# A nanobody against archaeal ribosomal protein eL30

The starting design was a nanobody (VHH) placed against helices and neighbouring loops of eL30, an archaeal protein of the large ribosomal subunit. All structures and outcomes here were predicted computationally, and none was tested by experiment.

Target: MVPKKRSQSAMSSIDTSRKKIKEFDIDTNIKVAYKTGKIIYGKKQVLKELRQNPFKMLIIANNCPKELENQLNYYNSLMKNKLFIYKYKGSSWDLGLACAKPYMISVIGVIDSGDSDLLSLRAN

Starting nanobody: DVQLVESGGGLVQPGGSLRLSCAASESILSINPAAWYRQGPGEQRELVAVIFDDGDTAYADSVKGRFTISRDNAKNMVYLLMSNLRPEDTAVYYCNRLKGVPWGQGTQVTVSS

The predicted pose of the binder on its target:
């Protein structure tokens, strides 16, 4: 009973002009998360906190350096791949803007999603 | 649970404006953060706008620049000012607290030439 390939909906992206498939609004949910929950910003802080495994998920920028992504995956393997890592469609510039920071951010860690729906991304 | 009554919907031409109202049966502070959602024909309900307890706001990309959420604590009201309306904005609009239940009946907005 795995209609996961319900690909019809994807291919019927007819996008077209009549019906739309609503995308998850990640930027709004990031804002809701930092306004009502708790987020850690940046590779230095995220890597520092990973040892204690406080994160419900990570979000990485589309242009996250491979070295950083490899480090995060390594830590995740030590946690039996329980840490969900979501790849943001925008660049580190866009992720920084989404977090209302005046600098580029390659990774953020979600400790408490607050009233956001960020954690719904983990449910596929 | 807080009772919420949406009003202000109607039929409007593309490019037009409407202001939706949400009356709360209790203090508006009990629905913080306050939010507007909408559900179009055959679609899932989606978040449109949020106003936080400090007055900051957030908007779905599809409505940024056209919609404004606001709150009047003295009147226990939340508003959604919609301008430059498009046919794609046609939906039943609901107010609630973020992740709040239950839902009211909503108010229908139809944008049609």
């Amino acid at each position: 009973m795995v209609p996961k390939k319900r690909s019809q909906s994807a291919m019927s992206s007819i996008d077209t002009s009549r019906k739309k498939i609503k995308e998850f609004d990640i930027d709004t949910n990031i804002k809701v998360a930092y306004k009502t929950g708790k987020i850690i910003y940046g590779k230095k802080q995220v890597l520092k906190e990973l040892r204690q495994n406080p994160f419900k998920m990570l979000i990485i920028a589309n242009n996250c350096p491979k070295e950083l992504e490899n480090q995060l995956n390594y830590y995740n393997s030590l946690m039996k791949n329980k840490l969900f890592i979501y790849k943001y469609k925008g660049s580190s510039w866009d992720l920084g803007l989404a977090c209302a920071k005046p600098y580029m951010i390659s990774v953020i860690g979600v400790i408490d999603s607050g009233d956001s729906d960020l954690l719904s991304l983990r449910a596929n | 649970d807080v009772q919420l009554v949406e009003s202000g919907g109607g039929l409007v031409q593309p490019g037009g404006s409407l202001r939706l109202s949400c009356a709360a049966s209790e203090s508006i502070l009990s629905i913080n953060p306050a939010a507007w959602y909408r559900q179009g024909p055959g679609e899932q309900r989606e978040l449109v706008a949020v106003i936080f307890d400090d007055g900051d706001t957030a908007y779905a990309d599809s409505v940024k620049g056209r919609f404004t959420i606001s709150r009047d604590n003295a009147k226990n009201m939340v508003y959604l000012l919609m301008s430059n309306l498009r046919p794609e904005d046609t939906a039943v609009y609901y107010c609630n607290r973020l992740k709040g239940v239950p839902w009211g009946q909503g108010t229908q907005v139809t944008v049609s030439s």

Numbering is sequential along each chain and follows no antibody scheme. In the binder's CDR2 loop, Phe52 rested on target Val32, Lys35 and Thr36, Asp54 paired with Lys35, and Asp56 paired with Lys31 and Lys35. In CDR3, Leu98 lay against target Val32 and Asp115, while Lys99 formed a salt bridge with Asp117. Framework residues Glu43 and Glu46 engaged target Lys22.

Each trial made one swap in the best design so far, called the incumbent.

## Trial 1

Swapping alanine 58 to glycine ranked far worse. This CDR2 alanine had only grazed target Thr28 and Lys31, yet the variant could not be placed reliably. Glycine may have loosened the backbone in a stretch that hydrogen-bonded to the target.

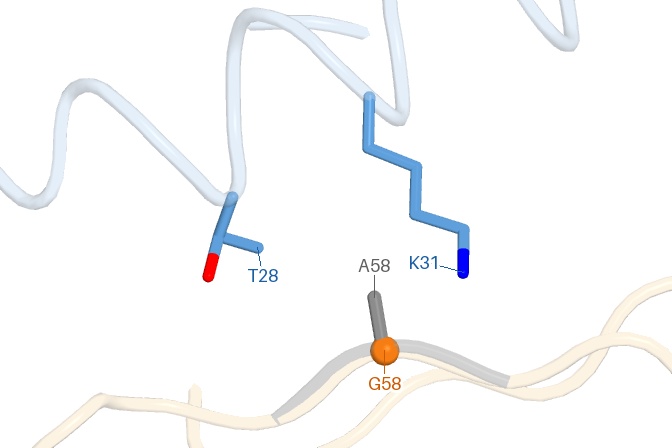
Alanine 58 to glycine on the earlier pose, near Thr28 and Lys31, with the old side chain gray, the new orange and target residues blue. These views use one predicted model apiece and draw its polar contacts as dashes; only those that persist from model to model count as bonds in the text.

## Trial 2

Phenylalanine 52 to tyrosine brought a large predicted loss. The original ring covered target Val32, Lys35 and Thr36, whereas the variant had no dependable binding arrangement. The added hydroxyl perhaps lacked room or a hydrogen-bond partner.

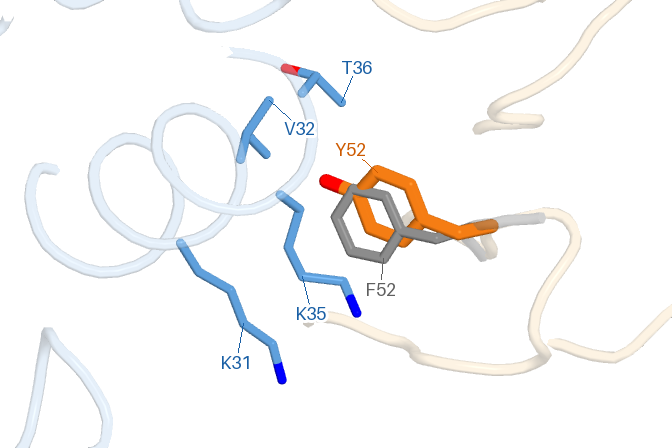
Phenylalanine 52 to tyrosine on the earlier pose, with target Lys31, Val32, Lys35 and Thr36.

## Trial 3

With leucine 98 changed to lysine, the design was far inferior by the score. Leucine's packing against target Val32 and Asp115 gave way to an uncertain pose. A nearby aspartate was apparently not enough to make a positive charge suit this spot.

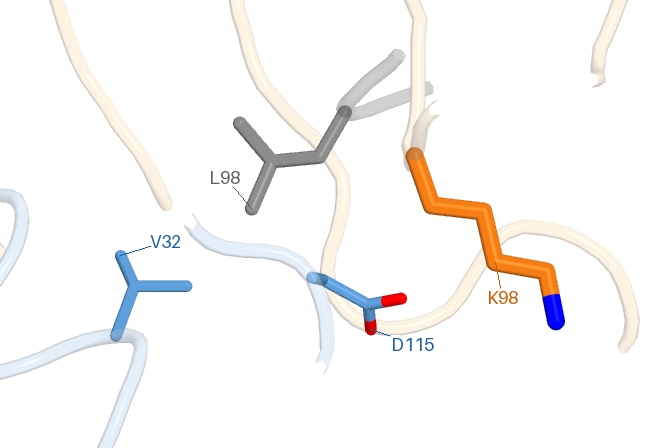
Leucine 98 to lysine, beside target Val32 and Asp115.

## Trial 4

Swapping tyrosine 59 to threonine ranked better, and the variant became the incumbent. This CDR2 position kept its backbone hydrogen bond to target Thr28, and the binder's adjacent Ala58 now settled against target Lys31. The smaller, branched side chain may have helped the segment sit closer.

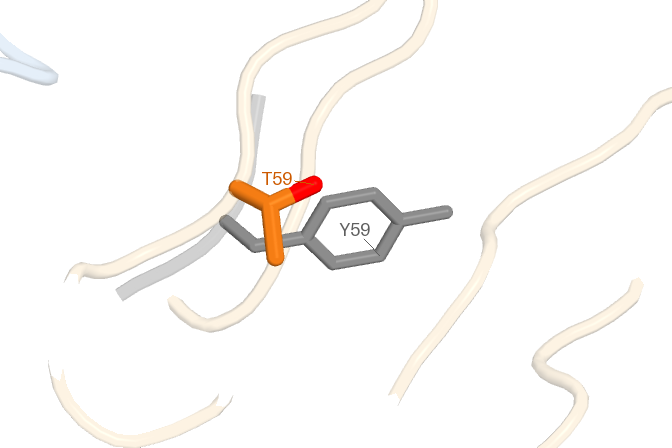
Tyrosine 59 to threonine, with no target residue near enough to draw.

## Trial 5

Alanine 58 to glycine, repeated on the new incumbent, was predicted to impair binding greatly. Alanine had leaned on target Lys31, while glycine held no lasting contact. Losing the methyl group probably cost packing as well as backbone rigidity.

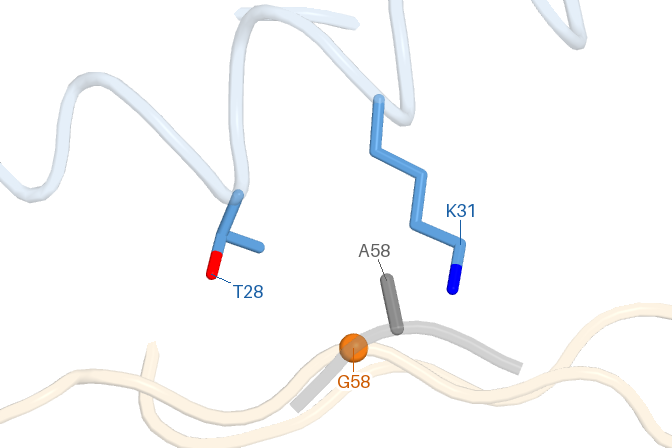
Alanine 58 to glycine, beside target Thr28 and Lys31.

## Trial 6

Changing phenylalanine 52 to asparagine ranked far worse. Without the ring over target Val32, Lys35 and Thr36, no convincing pose emerged. A small polar amide was presumably a poor match for the nonpolar parts of those side chains.

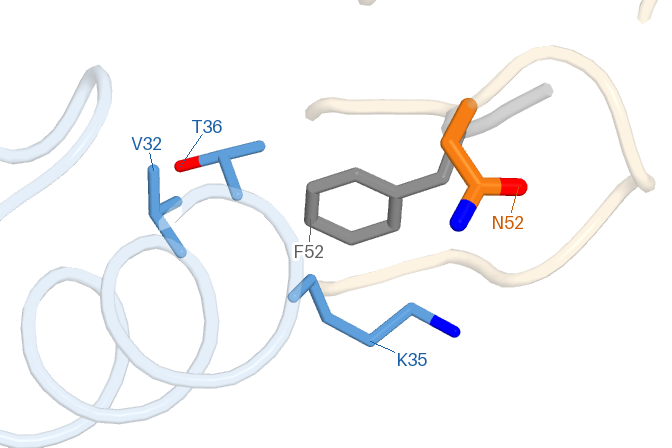
Phenylalanine 52 to asparagine on the earlier pose, with target Val32, Lys35 and Thr36.

## Trial 7

Leucine 98 to valine was inferior by the score. Valine still met target Asp115 but no longer reached Val32. It kept the position hydrophobic, but seemed too short to fill the space as leucine had.

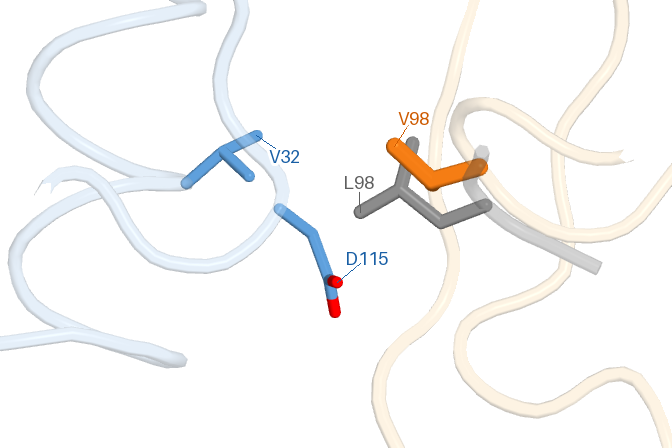
Leucine 98 to valine, near target Val32 and Asp115.

## Trial 8

Lengthening aspartate 56 to glutamate gave a predicted loss. The salt bridges to target Lys31 and Lys35 both survived, and packing extended from Lys35 to include Lys31. The contacts therefore did not explain the result.

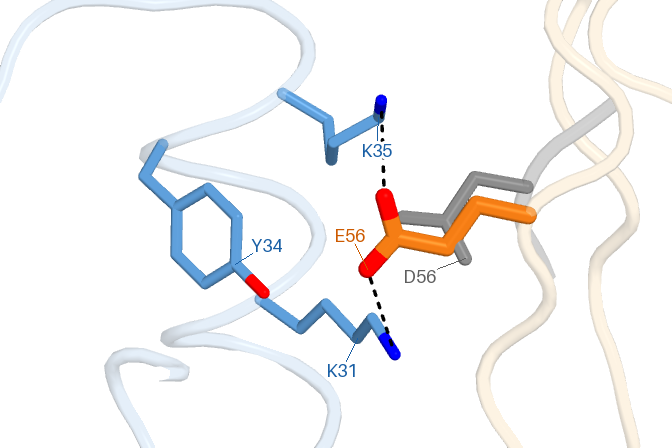
Aspartate 56 to glutamate, with target Lys31, Tyr34 and Lys35.

## Trial 9

Aspartate 54 to glutamine was predicted to impair binding severely. The neutral amide could not reproduce aspartate's salt bridge to target Lys35, and the binder's placement became unreliable. That charge pair probably helped anchor CDR2.

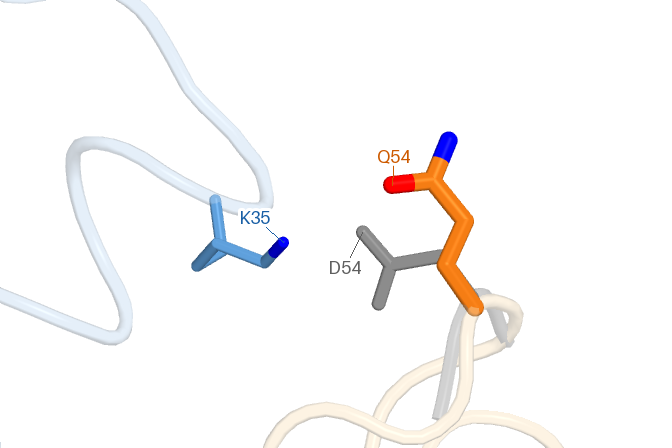
Aspartate 54 to glutamine on the earlier pose, beside target Lys35.

## Trial 10

Swapping proline 33 to asparagine produced a predicted gain and was carried forward. At this CDR1 position, both residues merely brushed target Thr36 and Asp115, so the contacts offered no explanation. Releasing proline's constraint on the backbone may have helped.

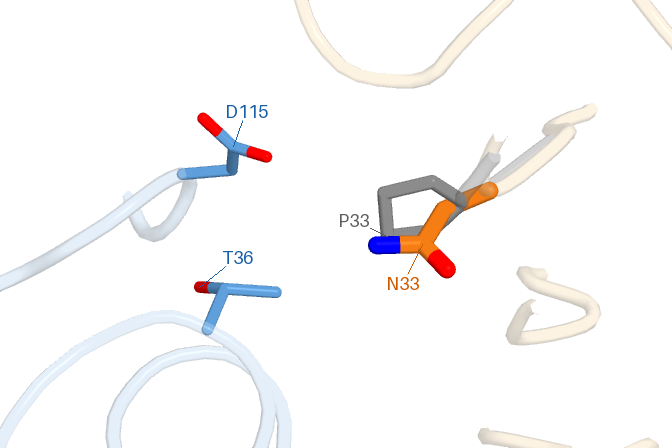
Proline 33 to asparagine, near target Thr36 and Asp115.

## Trial 11

Threonine 57 to asparagine ranked worse. This CDR2 residue's backbone hydrogen bond to target Lys31 persisted, leaving no lost contact to blame. Threonine's branching favors an extended backbone, which may have suited this segment.

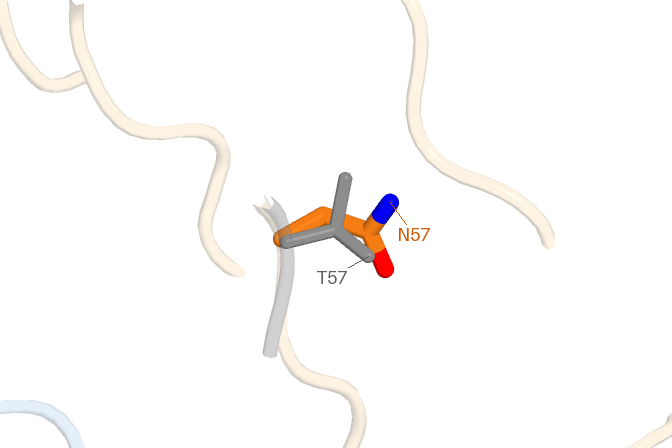
Threonine 57 to asparagine, with no target residue close enough to show.

## Trial 12

The swap of aspartate 53 to leucine was superior by the score and joined the incumbent. Neither residue touched the target consistently, so any effect was probably indirect, perhaps through the shape or charge of the CDR2 loop bearing Phe52 and Asp54.

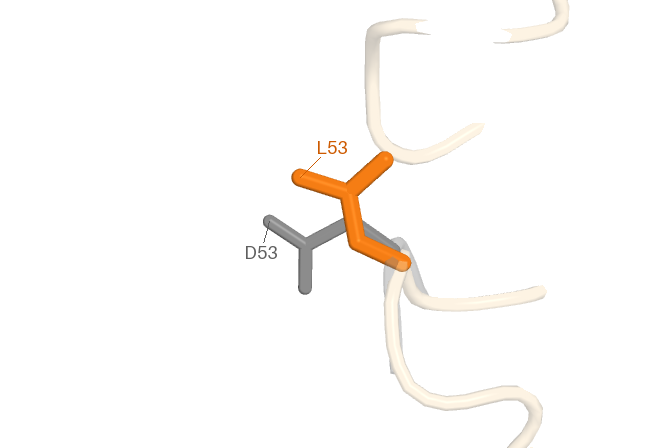
Aspartate 53 to leucine, with the old binder laid onto the new pose and no target residue within drawing range.

## Trial 13

Aspartate 56 to glutamate, tried in this new background, ranked worse. Glutamate retained the salt bridge to target Lys35 but lost both the packing against it and the bridge to Lys31. Together with trial 8, this suggested that side-chain length mattered even when charge was preserved.

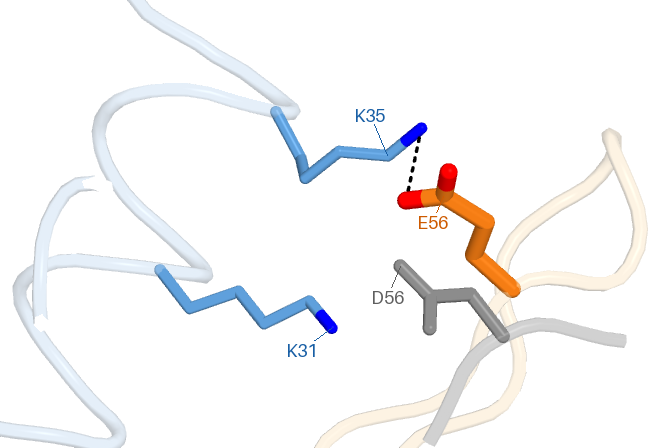
Aspartate 56 to glutamate, beside target Lys31 and Lys35.

## Trial 14

Repeating phenylalanine 52 to tyrosine left the design far inferior by the score. The fit against target Val32, Lys35 and Thr36 again gave way to an uncertain placement. The intervening swaps had apparently made the hydroxyl no easier to accommodate.

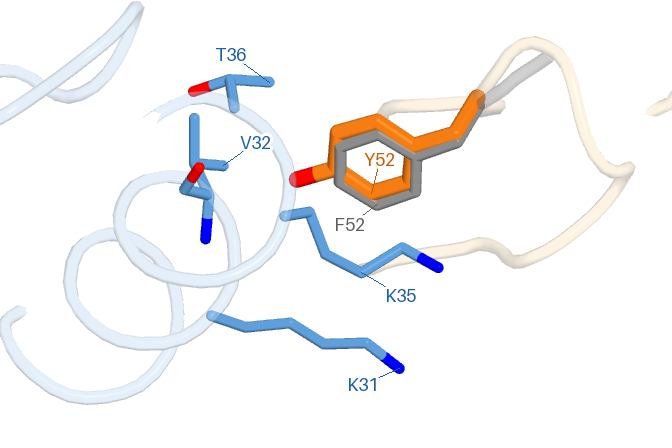
Phenylalanine 52 to tyrosine overlaid on the earlier pose, near target Lys31, Val32, Lys35 and Thr36.

## Trial 15

Leucine 98 to glutamate caused a large predicted loss. By now leucine rested on target Asp115 alone, and the variant had no trustworthy pose. Repulsion between the acids was plausible, although lysine's earlier result suggested that losing leucine's nonpolar shape also mattered.

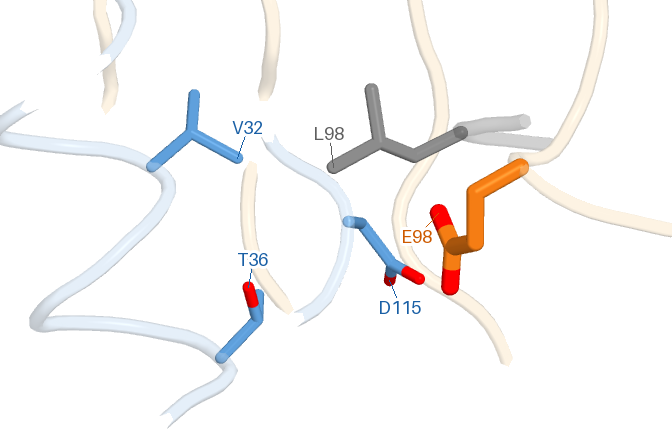
Leucine 98 to glutamate on the earlier pose, with target Val32, Thr36 and Asp115.

## Trial 16

Changing leucine 98 to phenylalanine ranked far worse. The ring still lay against target Asp115, but the binder shifted: its Ala58 left target Lys31, and its Lys99 lost the salt bridge to target Asp117. The extra bulk seemed to disturb both CDR2 and CDR3.

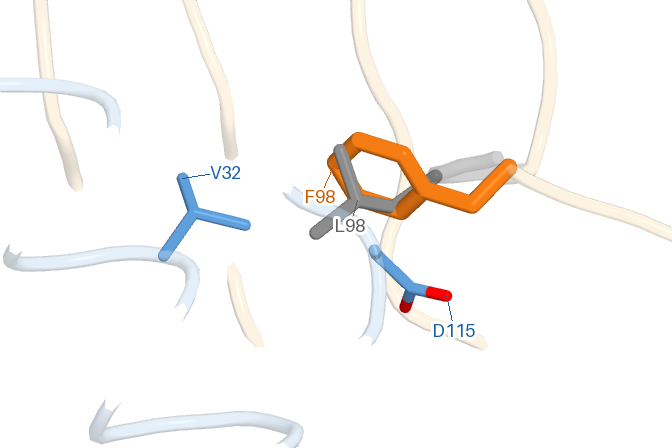
Leucine 98 to phenylalanine, with the old binder laid onto the new pose near target Val32 and Asp115.

## Trial 17

Threonine 57 to tryptophan was predicted to impair binding. The backbone hydrogen bond to target Lys31 held, but binder Phe52 traded target Thr36 for Lys31, and binder Glu43 lost its packing against target Lys22. Like asparagine, tryptophan lacked threonine's branching next to the backbone, and its bulk may also have nudged the interface.

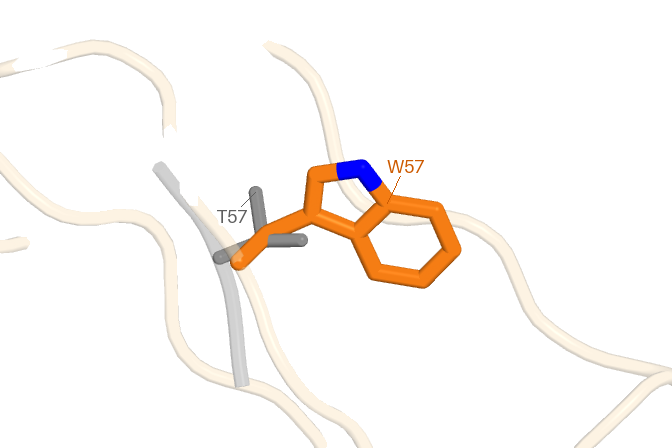
Threonine 57 to tryptophan, with no target residue near enough to appear.

## Trial 18

Swapping leucine 98 to arginine led to a large predicted loss. Arginine only skimmed target Asp115, where leucine had packed. Binder Asn33 gained a hydrogen bond to that aspartate, but binder Lys99 lost its salt bridge to target Asp117, apparently a poor exchange.

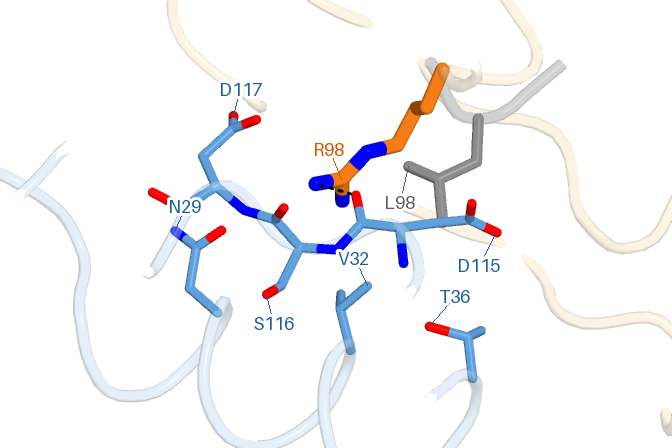
Leucine 98 to arginine, with target residues including Val32, Asp115 and Asp117.

## The best design and what the target wants

The best design carried three swaps: tyrosine 59 to threonine, proline 33 to asparagine and aspartate 53 to leucine. It ranked far better than the start, and its interface was predicted with confidence.

Final nanobody: DVQLVESGGGLVQPGGSLRLSCAASESILSINNAAWYRQGPGEQRELVAVIFLDGDTATADSVKGRFTISRDNAKNMVYLLMSNLRPEDTAVYYCNRLKGVPWGQGTQVTVSS

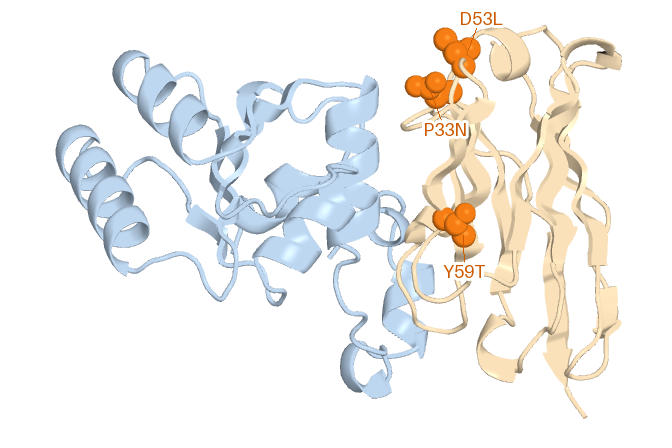
The final complex, with the target pale blue, the binder pale orange and the changed side chains as orange spheres.

The predictions favored a CDR2 that combined nonpolar packing with negative charge: phenylalanine at 52 over target Val32, Lys35 and Thr36, and aspartates at 54 and 56 facing the target's lysines. They also favored threonine at 57 and 59, whose backbones bonded to target Lys31 and Thr28, with alanine between them. In CDR3 they preferred a medium-sized hydrophobic leucine at 98, beside the salt bridge from Lys99 to target Asp117. That lysine and the framework glutamates facing target Lys22 were never swapped, so their importance remained untested.

The predictions argued against a hydroxyl or amide at binder position 52, a neutral amide at 54, a longer acid at 56, asparagine or tryptophan at 57, glycine at 58, and a charged, smaller or bulkier residue at 98. Every predicted gain came where the side chain made little or no direct contact, which favored keeping the main contact residues and adjusting those around them.